Binder design against a cyanobacterial response regulatory domain-containing protein

Target: MIYSTLSTDWECTLNPGQNKFDPRPLVLAVDDDLDNLELMSQILDLFGCSCLGTVDGKTTLAIIRDRLPDLILLDIRLPDIDGIELISQIKQDPKLVNIPIIAVTSLARPEDRKRILLAGFTDYICKPFNLDNLEITIRRHLH

Starting binder: SFEEIIAAFARRVPSPRAKRLVRRQMRYLEREMRRTGRDDEEEMEAYGESIVRYLERARRRRAQ

Predicted starting complex, target first:
Amino acid sequence: MIYSTLSTDWECTLNPGQNKFDPRPLVLAVDDDLDNLELMSQILDLFGCSCLGTVDGKTTLAIIRDRLPDLILLDIRLPDIDGIELISQIKQDPKLVNIPIIAVTSLARPEDRKRILLAGFTDYICKPFNLDNLEITIRRHLH
Amino acid sequence: SFEEIIAAFARRVPSPRAKRLVRRQMRYLEREMRRTGRDDEEEMEAYGESIVRYLERARRRRAQ
């Protein structure tokens, strides 16, 4: 099940015209834990964004191609694909290459952050989330 | 206890949606502390305070 907003039930994506009339930026959150996706959906609603969620790397690329989100939040620890490989696939597609991709990570060391940015992530967000820092980072890359 | 701390911060926000968000965020930190063998109530309280202060500022922005 893919979430579209914090307050929206799972059937709110049944009408594509809803996306047409929704002026909010669309953020795709990728995380294998449904509780994490629900949390992120609630937070993104506070920031004035709509949210789609996906749980694995296989479906993520297809959803990106179909929905063309304005921003992607990607947990770098996915069970079926390395987040670095997914980034490479996104960057190879000219329709997708300019979508900001923010790594979601618990890695705090400077060398880990450097590797994330060198892999092609636009930015990163550390867990546990600080809501002020999270909002600033997301808004920096929307628009 | 972490349960008492989380409940105290959840009581400081009025709506069921805000309470759920506070609990989810603070329970995430609790899980991380458990996974790494930490028991740091001061850190949990600081985290709860940061969440509630953000929600209060967000509410004030809407009122103005």

All structures and binding changes here are computed, and none has been measured at the bench.

1. Let's talk about Y28F/D40S/Y47K. In the starting binder, our template, Y28 on helix 2 lies against the target's K127 and P128, and D40 sits in a loop with no lasting contact. Y47 on helix 3 covers the target's P128 and F129 and hydrogen-bonds to the F129 backbone. The swaps badly hurt predicted binding. F28 finds the target's N36, L39, K127 and F129, but K47 holds nothing, so losing the ring at 47 is a plausible cause.

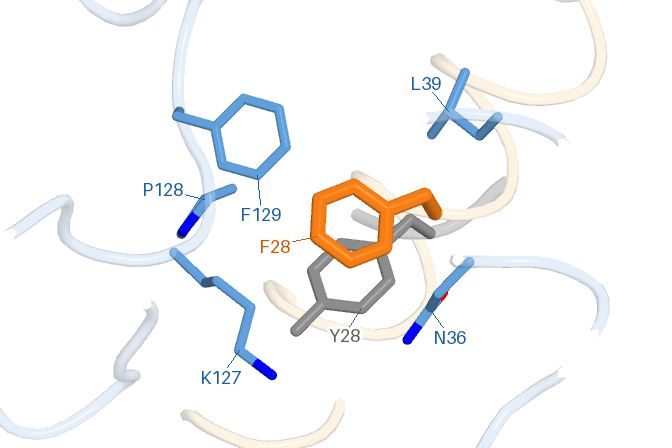
Y28F near the target's N36, L39 and K127–F129, with the old side chain gray, the new one orange and target residues blue. Dashes in these pictures mark polar contacts in a single prediction; some don't hold up in repeat predictions, and the text doesn't count them.

2. R20E/I51V/Y54F changes two marginal residues, which graze the target's Q42 and L131, and Y54 on helix 3, which lies across its F47, L131, D132 and E135. If these swaps are introduced, binding is expected to weaken sharply. E20 and V51 lose touch, and F54 keeps most of the packing but cannot make the tyrosine's hydrogen bond to E135. The missing hydroxyl may matter, though it is not tested alone.

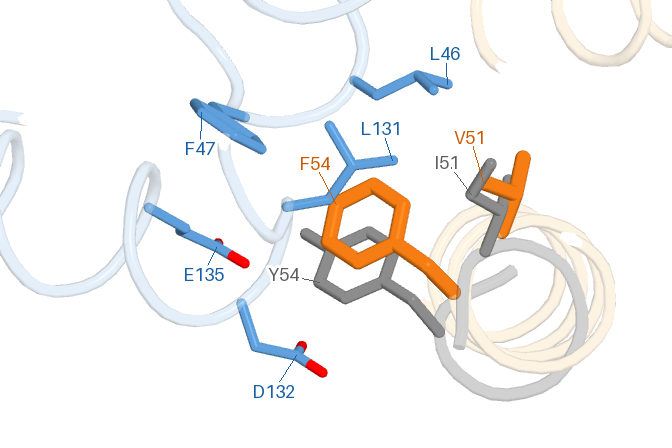
Y54F and I51V with the target's L46, F47, L131, D132 and E135.

3. In L21A/I51V/R62Y, the well-engaged residue is L21 on helix 2, nestled against the target's Q42, I43 and L46; I51 and R62 only brush L131 and L46. Here the swaps lower predicted binding steeply, and the binder cannot be placed reliably. Alanine may leave that largely hydrophobic patch uncovered.

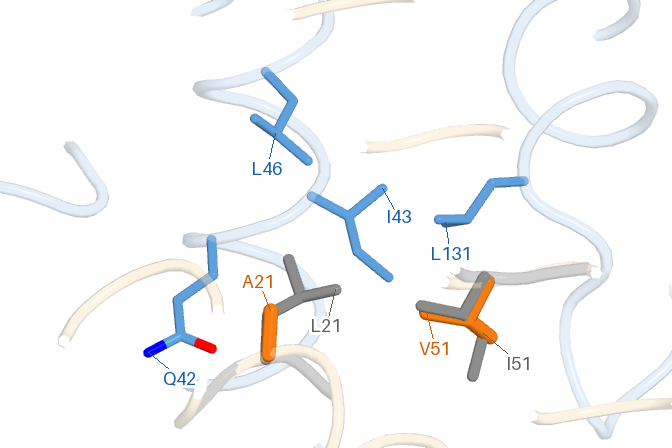
L21A and I51V laid onto the template's pose, with the target's Q42, I43, L46 and L131.

4. Y47M alone replaces the ring that covers the target's P128 and F129. Bottom line: poorer predicted binding. Methionine still reaches P128 but loses both the packing and the backbone hydrogen bond at F129. A flexible hydrophobic chain seems a poor substitute for tyrosine on this loop.

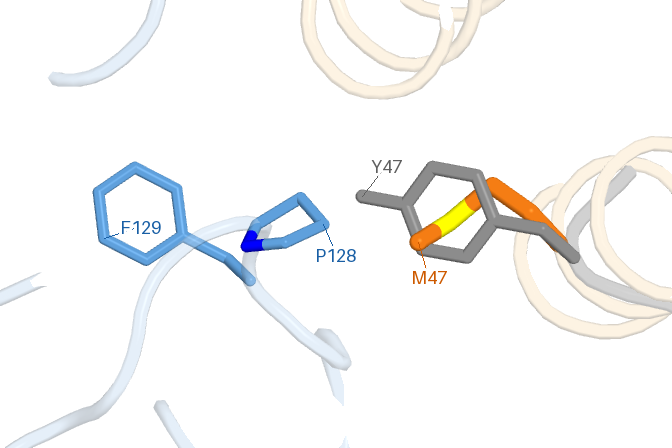
Y47M beside the target's P128 and F129.

5. Y47D/R57Q replaces the same ring, along with the helix 3 arginine that pairs with the target's D132. It is a predicted loss for binding. Neither new residue keeps a contact, presumably because aspartate is short and glutamine uncharged. The binder's Y28 picks up a hydrogen bond to the target's F129 backbone, evidently without making up the difference.

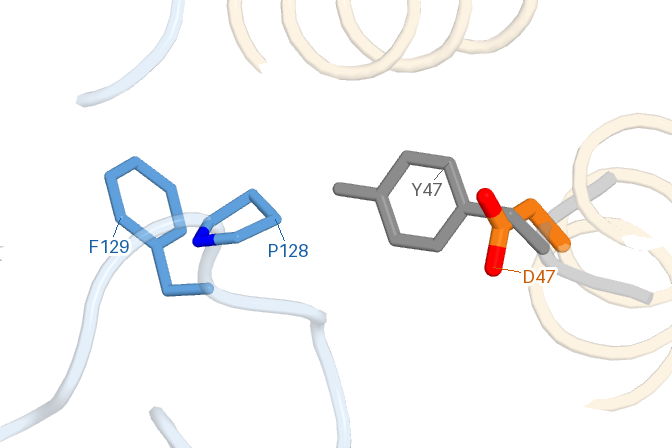
Y47D beside the target's P128 and F129.

6. Q25V alters a helix 2 residue that touches the target's L39 and L131 and hydrogen-bonds to its F129 backbone. Relative to the template, it is predicted to bind worse. Valine keeps only L39, and the pose shifts, breaking the binder's R17 salt bridge to the target's D45 and its Y47 bond to F129. Valine is likely too short to span this site.

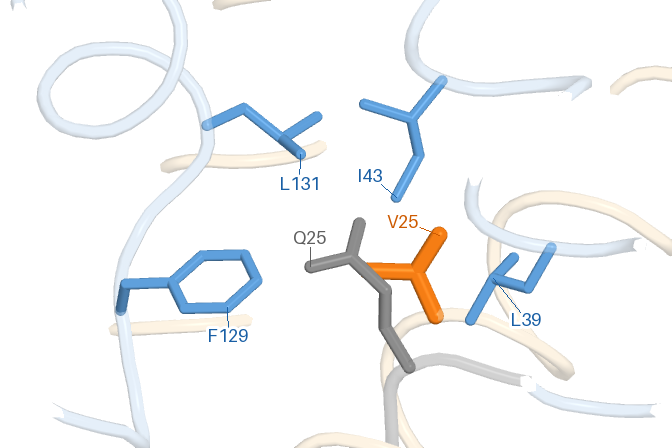
Q25V among the target's L39, I43, F129 and L131.

7. Let's talk about R24K/Y54F. R24 on helix 2 rests on the target's E38 and L39 and pairs with E38, while Y54 donates a hydrogen bond to its E135. Predicted binding suffers greatly. K24 pairs with the target's D35 instead, and F54 again packs without the bond. New salt bridges from the binder's R20 and R61 bring no rescue, and suspicion of the missing hydroxyl grows.

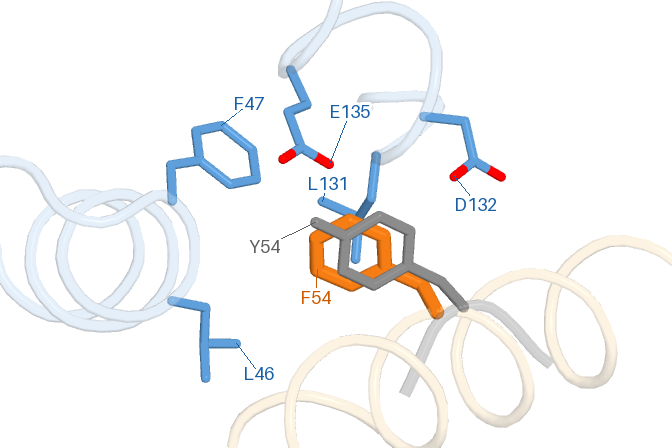
Y54F with the target's L46, F47, L131, D132 and E135.

8. L21K/Q25N/Y28K rewrites the face of helix 2 that runs from the target's I43 and L46 past L39 to P128. If it is introduced, predicted binding falls a long way, and no trustworthy pose emerges. Two lysines and a short amide probably suit this mostly nonpolar stretch badly, but their effects cannot be separated.

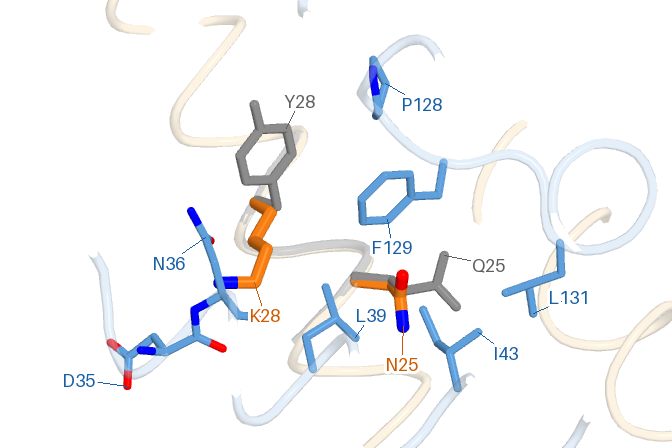
Y28K and Q25N laid onto the template's pose, near the target's N36, L39, P128, F129 and L131.

9. Y47F/Y54L/R57L changes the helix 3 residues that make polar bonds to the target's F129, E135 and D132, respectively. Here the swaps lower predicted binding drastically, leaving the pose uncertain. None of the replacements can make those bonds, which suggests that hydrophobic bulk alone is not enough along this helix.

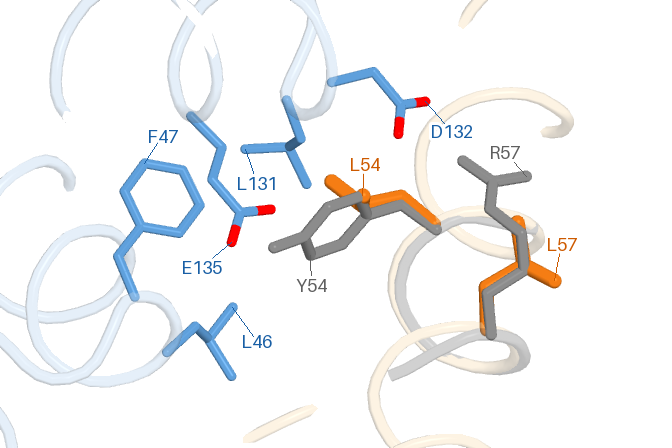
Y54L and R57L laid onto the template's pose, with the target's F47, L131, D132 and E135.

10. Y28M/Y47K replaces both tyrosines that flank the target's P128. Bottom line: much poorer predicted binding. M28 touches a broad area, from the target's N36 and L39 to K127–F129, and K47 hydrogen-bonds to the F129 backbone but does not pack. That bond apparently cannot stand in for the ring, although M28 may share the blame.

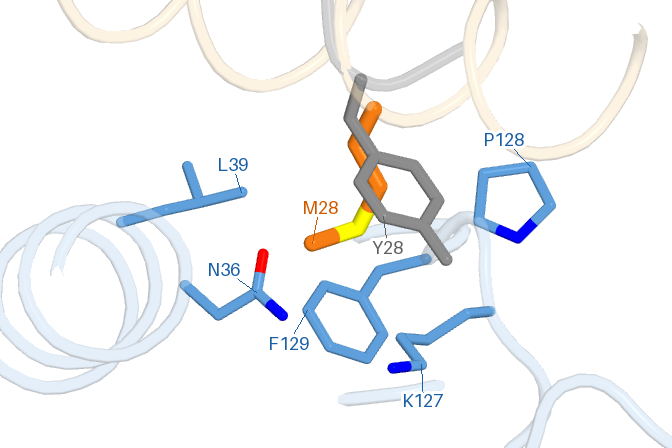
Y28M with the target's N36, L39 and K127–F129.

11. Y54Q/R57K changes the pair facing the target's acidic D132 and E135. It is a large predicted loss for binding. Q54 hydrogen-bonds to both acids and still touches the target's F47 and L131, while K57 switches to E135. The pose shifts, however, and the binder's Q25 lets go of F129 and L131. Polar bonds alone may not hold the helix where the tyrosine and arginine did.

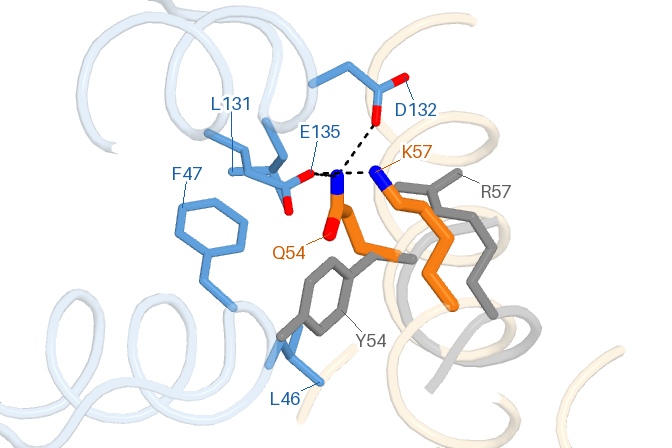
Y54Q and R57K, with the old binder laid onto the new pose, near the target's F47, L131, D132 and E135.

12. L21A/Y54F trims the leucine lying against the target's I43 and L46 and removes the hydroxyl bonded to its E135. Relative to the template, it is expected to bind far worse, and the prediction offers no dependable placement. Both mutants carrying L21A end this way, which hints that the leucine helps seat helix 2.

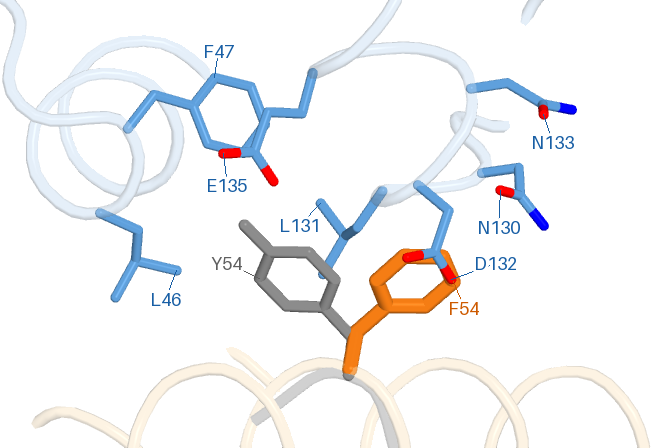
Y54F laid onto the template's pose, with the target's L46, F47, N130–N133 and E135.

13. Let's talk about R17H/Y47W. R17 on helix 2 forms a salt bridge with the target's D45, and Y47 covers its P128 and F129. The pair hurts predicted binding. H17 makes no lasting contact. W47 keeps the packing and adds the target's N130 but lacks the backbone bond, and the binder's Y28 leaves K127 and P128. Either the lost charge or the bulkier ring could be responsible.

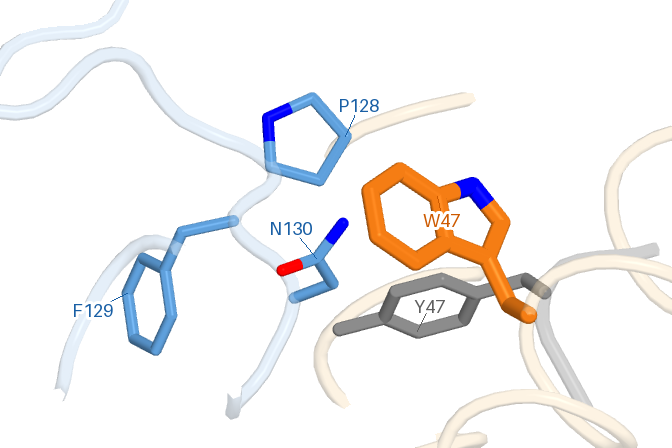
Y47W beside the target's P128, F129 and N130.

14. I51T changes a helix 3 residue that only grazes the target's L131. If it is introduced, binding is predicted to improve, and this mutant becomes the template. T51 still just grazes L131, while the binder's Y28 gains the target's L39 and F129. Lower-ranked mutants show that same gain, so the contacts do not really explain the result.

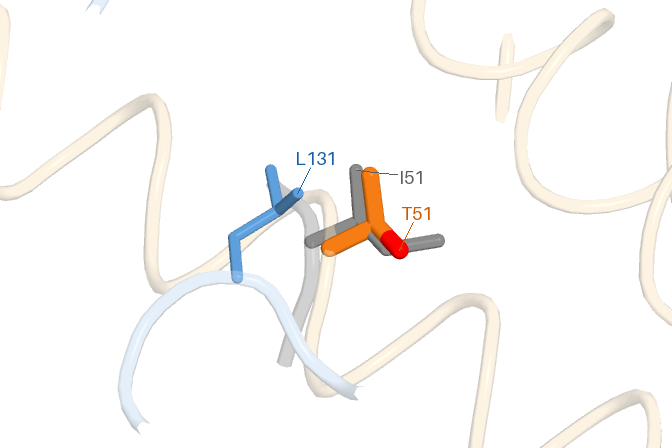
I51T next to the target's L131.

15. R17P/R31H/R57K replaces three arginines. In the new template, R17 pairs with the target's D45, R31 with its D33 and R57 with its D132; R31 also hydrogen-bonds to its N36. Here the swaps lower predicted binding severely. K57 keeps its salt bridge, P17 retains only a backbone bond to the target's Q42, and H31 disengages. The lost charge pairs are a likely cause, though proline may also strain helix 2.

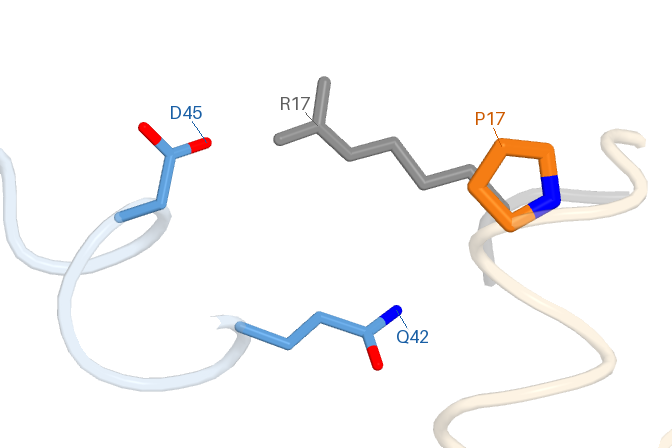
R17P with the target's Q42 and D45.

16. R24M/L29N acts on helix 2, where R24 engages the target's E38, L39 and Q42, and L29 touches its P128. Bottom line: improved predicted binding, so both swaps join the template. M24 gives up the polar bonds and leans on L39. N29 keeps P128 and hydrogen-bonds to the F129 backbone, while the binder's Y47 moves its own bond to P128. Either the nonpolar cover on L39 or the new amide bond could account for the gain.

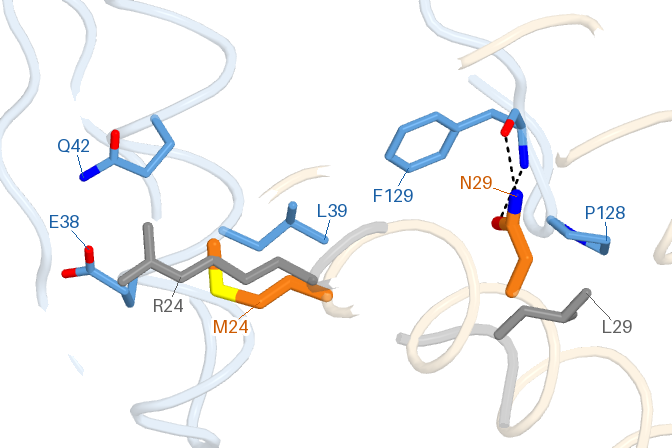
R24M and L29N with the target's E38, L39, Q42, P128 and F129.

17. Q25L/Y28F/T36Q stays on helix 2. Q25 now touches the target's L39 and bonds to its F129 backbone, Y28 covers its N36, L39, K127 and F129, and T36 skims its S106. The combination is a predicted gain for binding and is carried forward. L25 fits against L39, F129 and L131, F28 keeps the tyrosine's contacts, and the binder's Q36 bonds to the target's K127 backbone. The binder's E32 and S50 add hydrogen bonds to the target's S106 and N130. Leucine plausibly fills the site that valine could not, with N29 still satisfying the F129 backbone, but no swap is isolated.

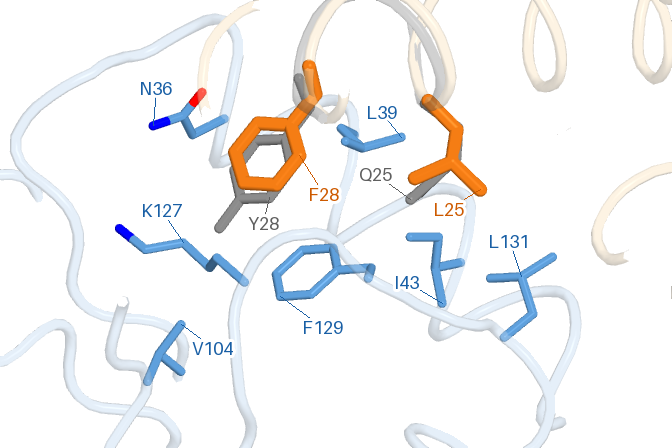
Y28F and Q25L among the target's N36, L39, I43, K127, F129 and L131.

18. F28E/R61F replaces the ring spanning the target's N36, L39, K127 and F129, plus a helix 3 arginine with no lasting contact. Relative to the template, it is predicted to bind worse and is not kept. F61 reaches the target's L46, and E28 pairs with K127, but the binder's E32 loses its own bridge to that lysine. The likely net effect is to trade one salt bridge for another while putting a charge against nonpolar L39 and F129.

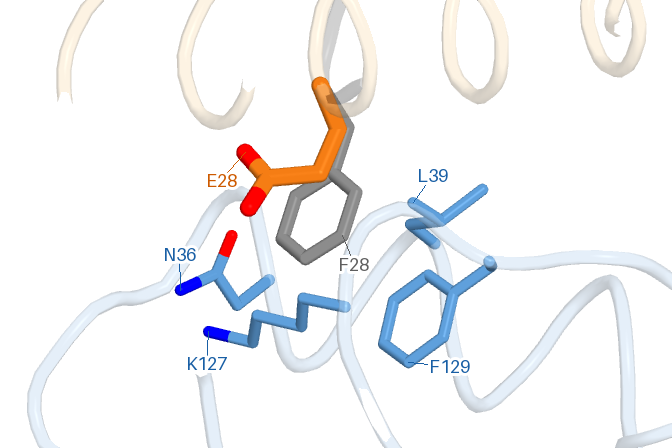
F28E with the target's N36, L39, K127 and F129.

The best design is mutant 17, which carries R24M/Q25L/Y28F/L29N/T36Q/I51T. It is predicted to bind far better than the starting binder, with a confidently modelled interface.

Final binder: SFEEIIAAFARRVPSPRAKRLVRMLMRFNEREMRRQGRDDEEEMEAYGESTVRYLERARRRRAQ

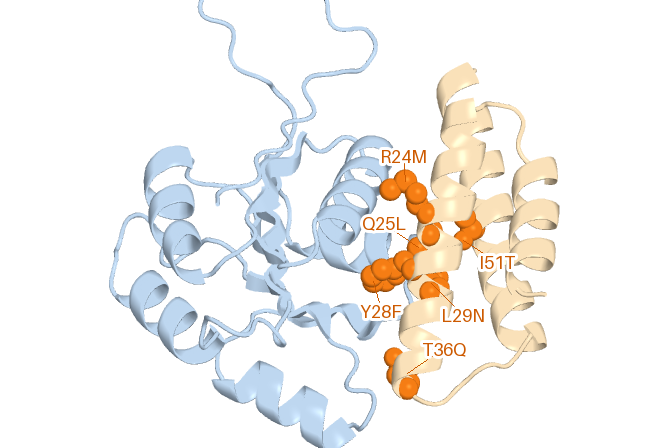
The final complex, with the target pale blue, the binder pale orange and side chains that differ from the start shown as orange spheres.

For this target, the predictions favor nonpolar side chains on helix 2, with M24, L25 and F28 gathered around the target's L39, F129 and L131. They also favor keeping leucine at binder position 21, although it is not among the final design's main contacts. Along the target's K127–F129 stretch, the favored binder offers amides at 29 and 36 to bond with the backbone, E32 to pair with K127, and tyrosine at 47 to cover P128 and F129. On helix 3 it also keeps tyrosine at 54, whose ring meets the target's F47 and L131 and whose hydroxyl reaches E135, and takes threonine at 51 for reasons that remain unclear. Arginines at binder positions 17 and 57 answer the target's D45 and D132.

The predictions argue against short side chains at 21 and 25, charges at 28 and 47, replacing either helix 3 tyrosine, and giving up those arginines. Only Q25V, Y47M and I51T are tested alone, so the other preferences are inferred from combined swaps.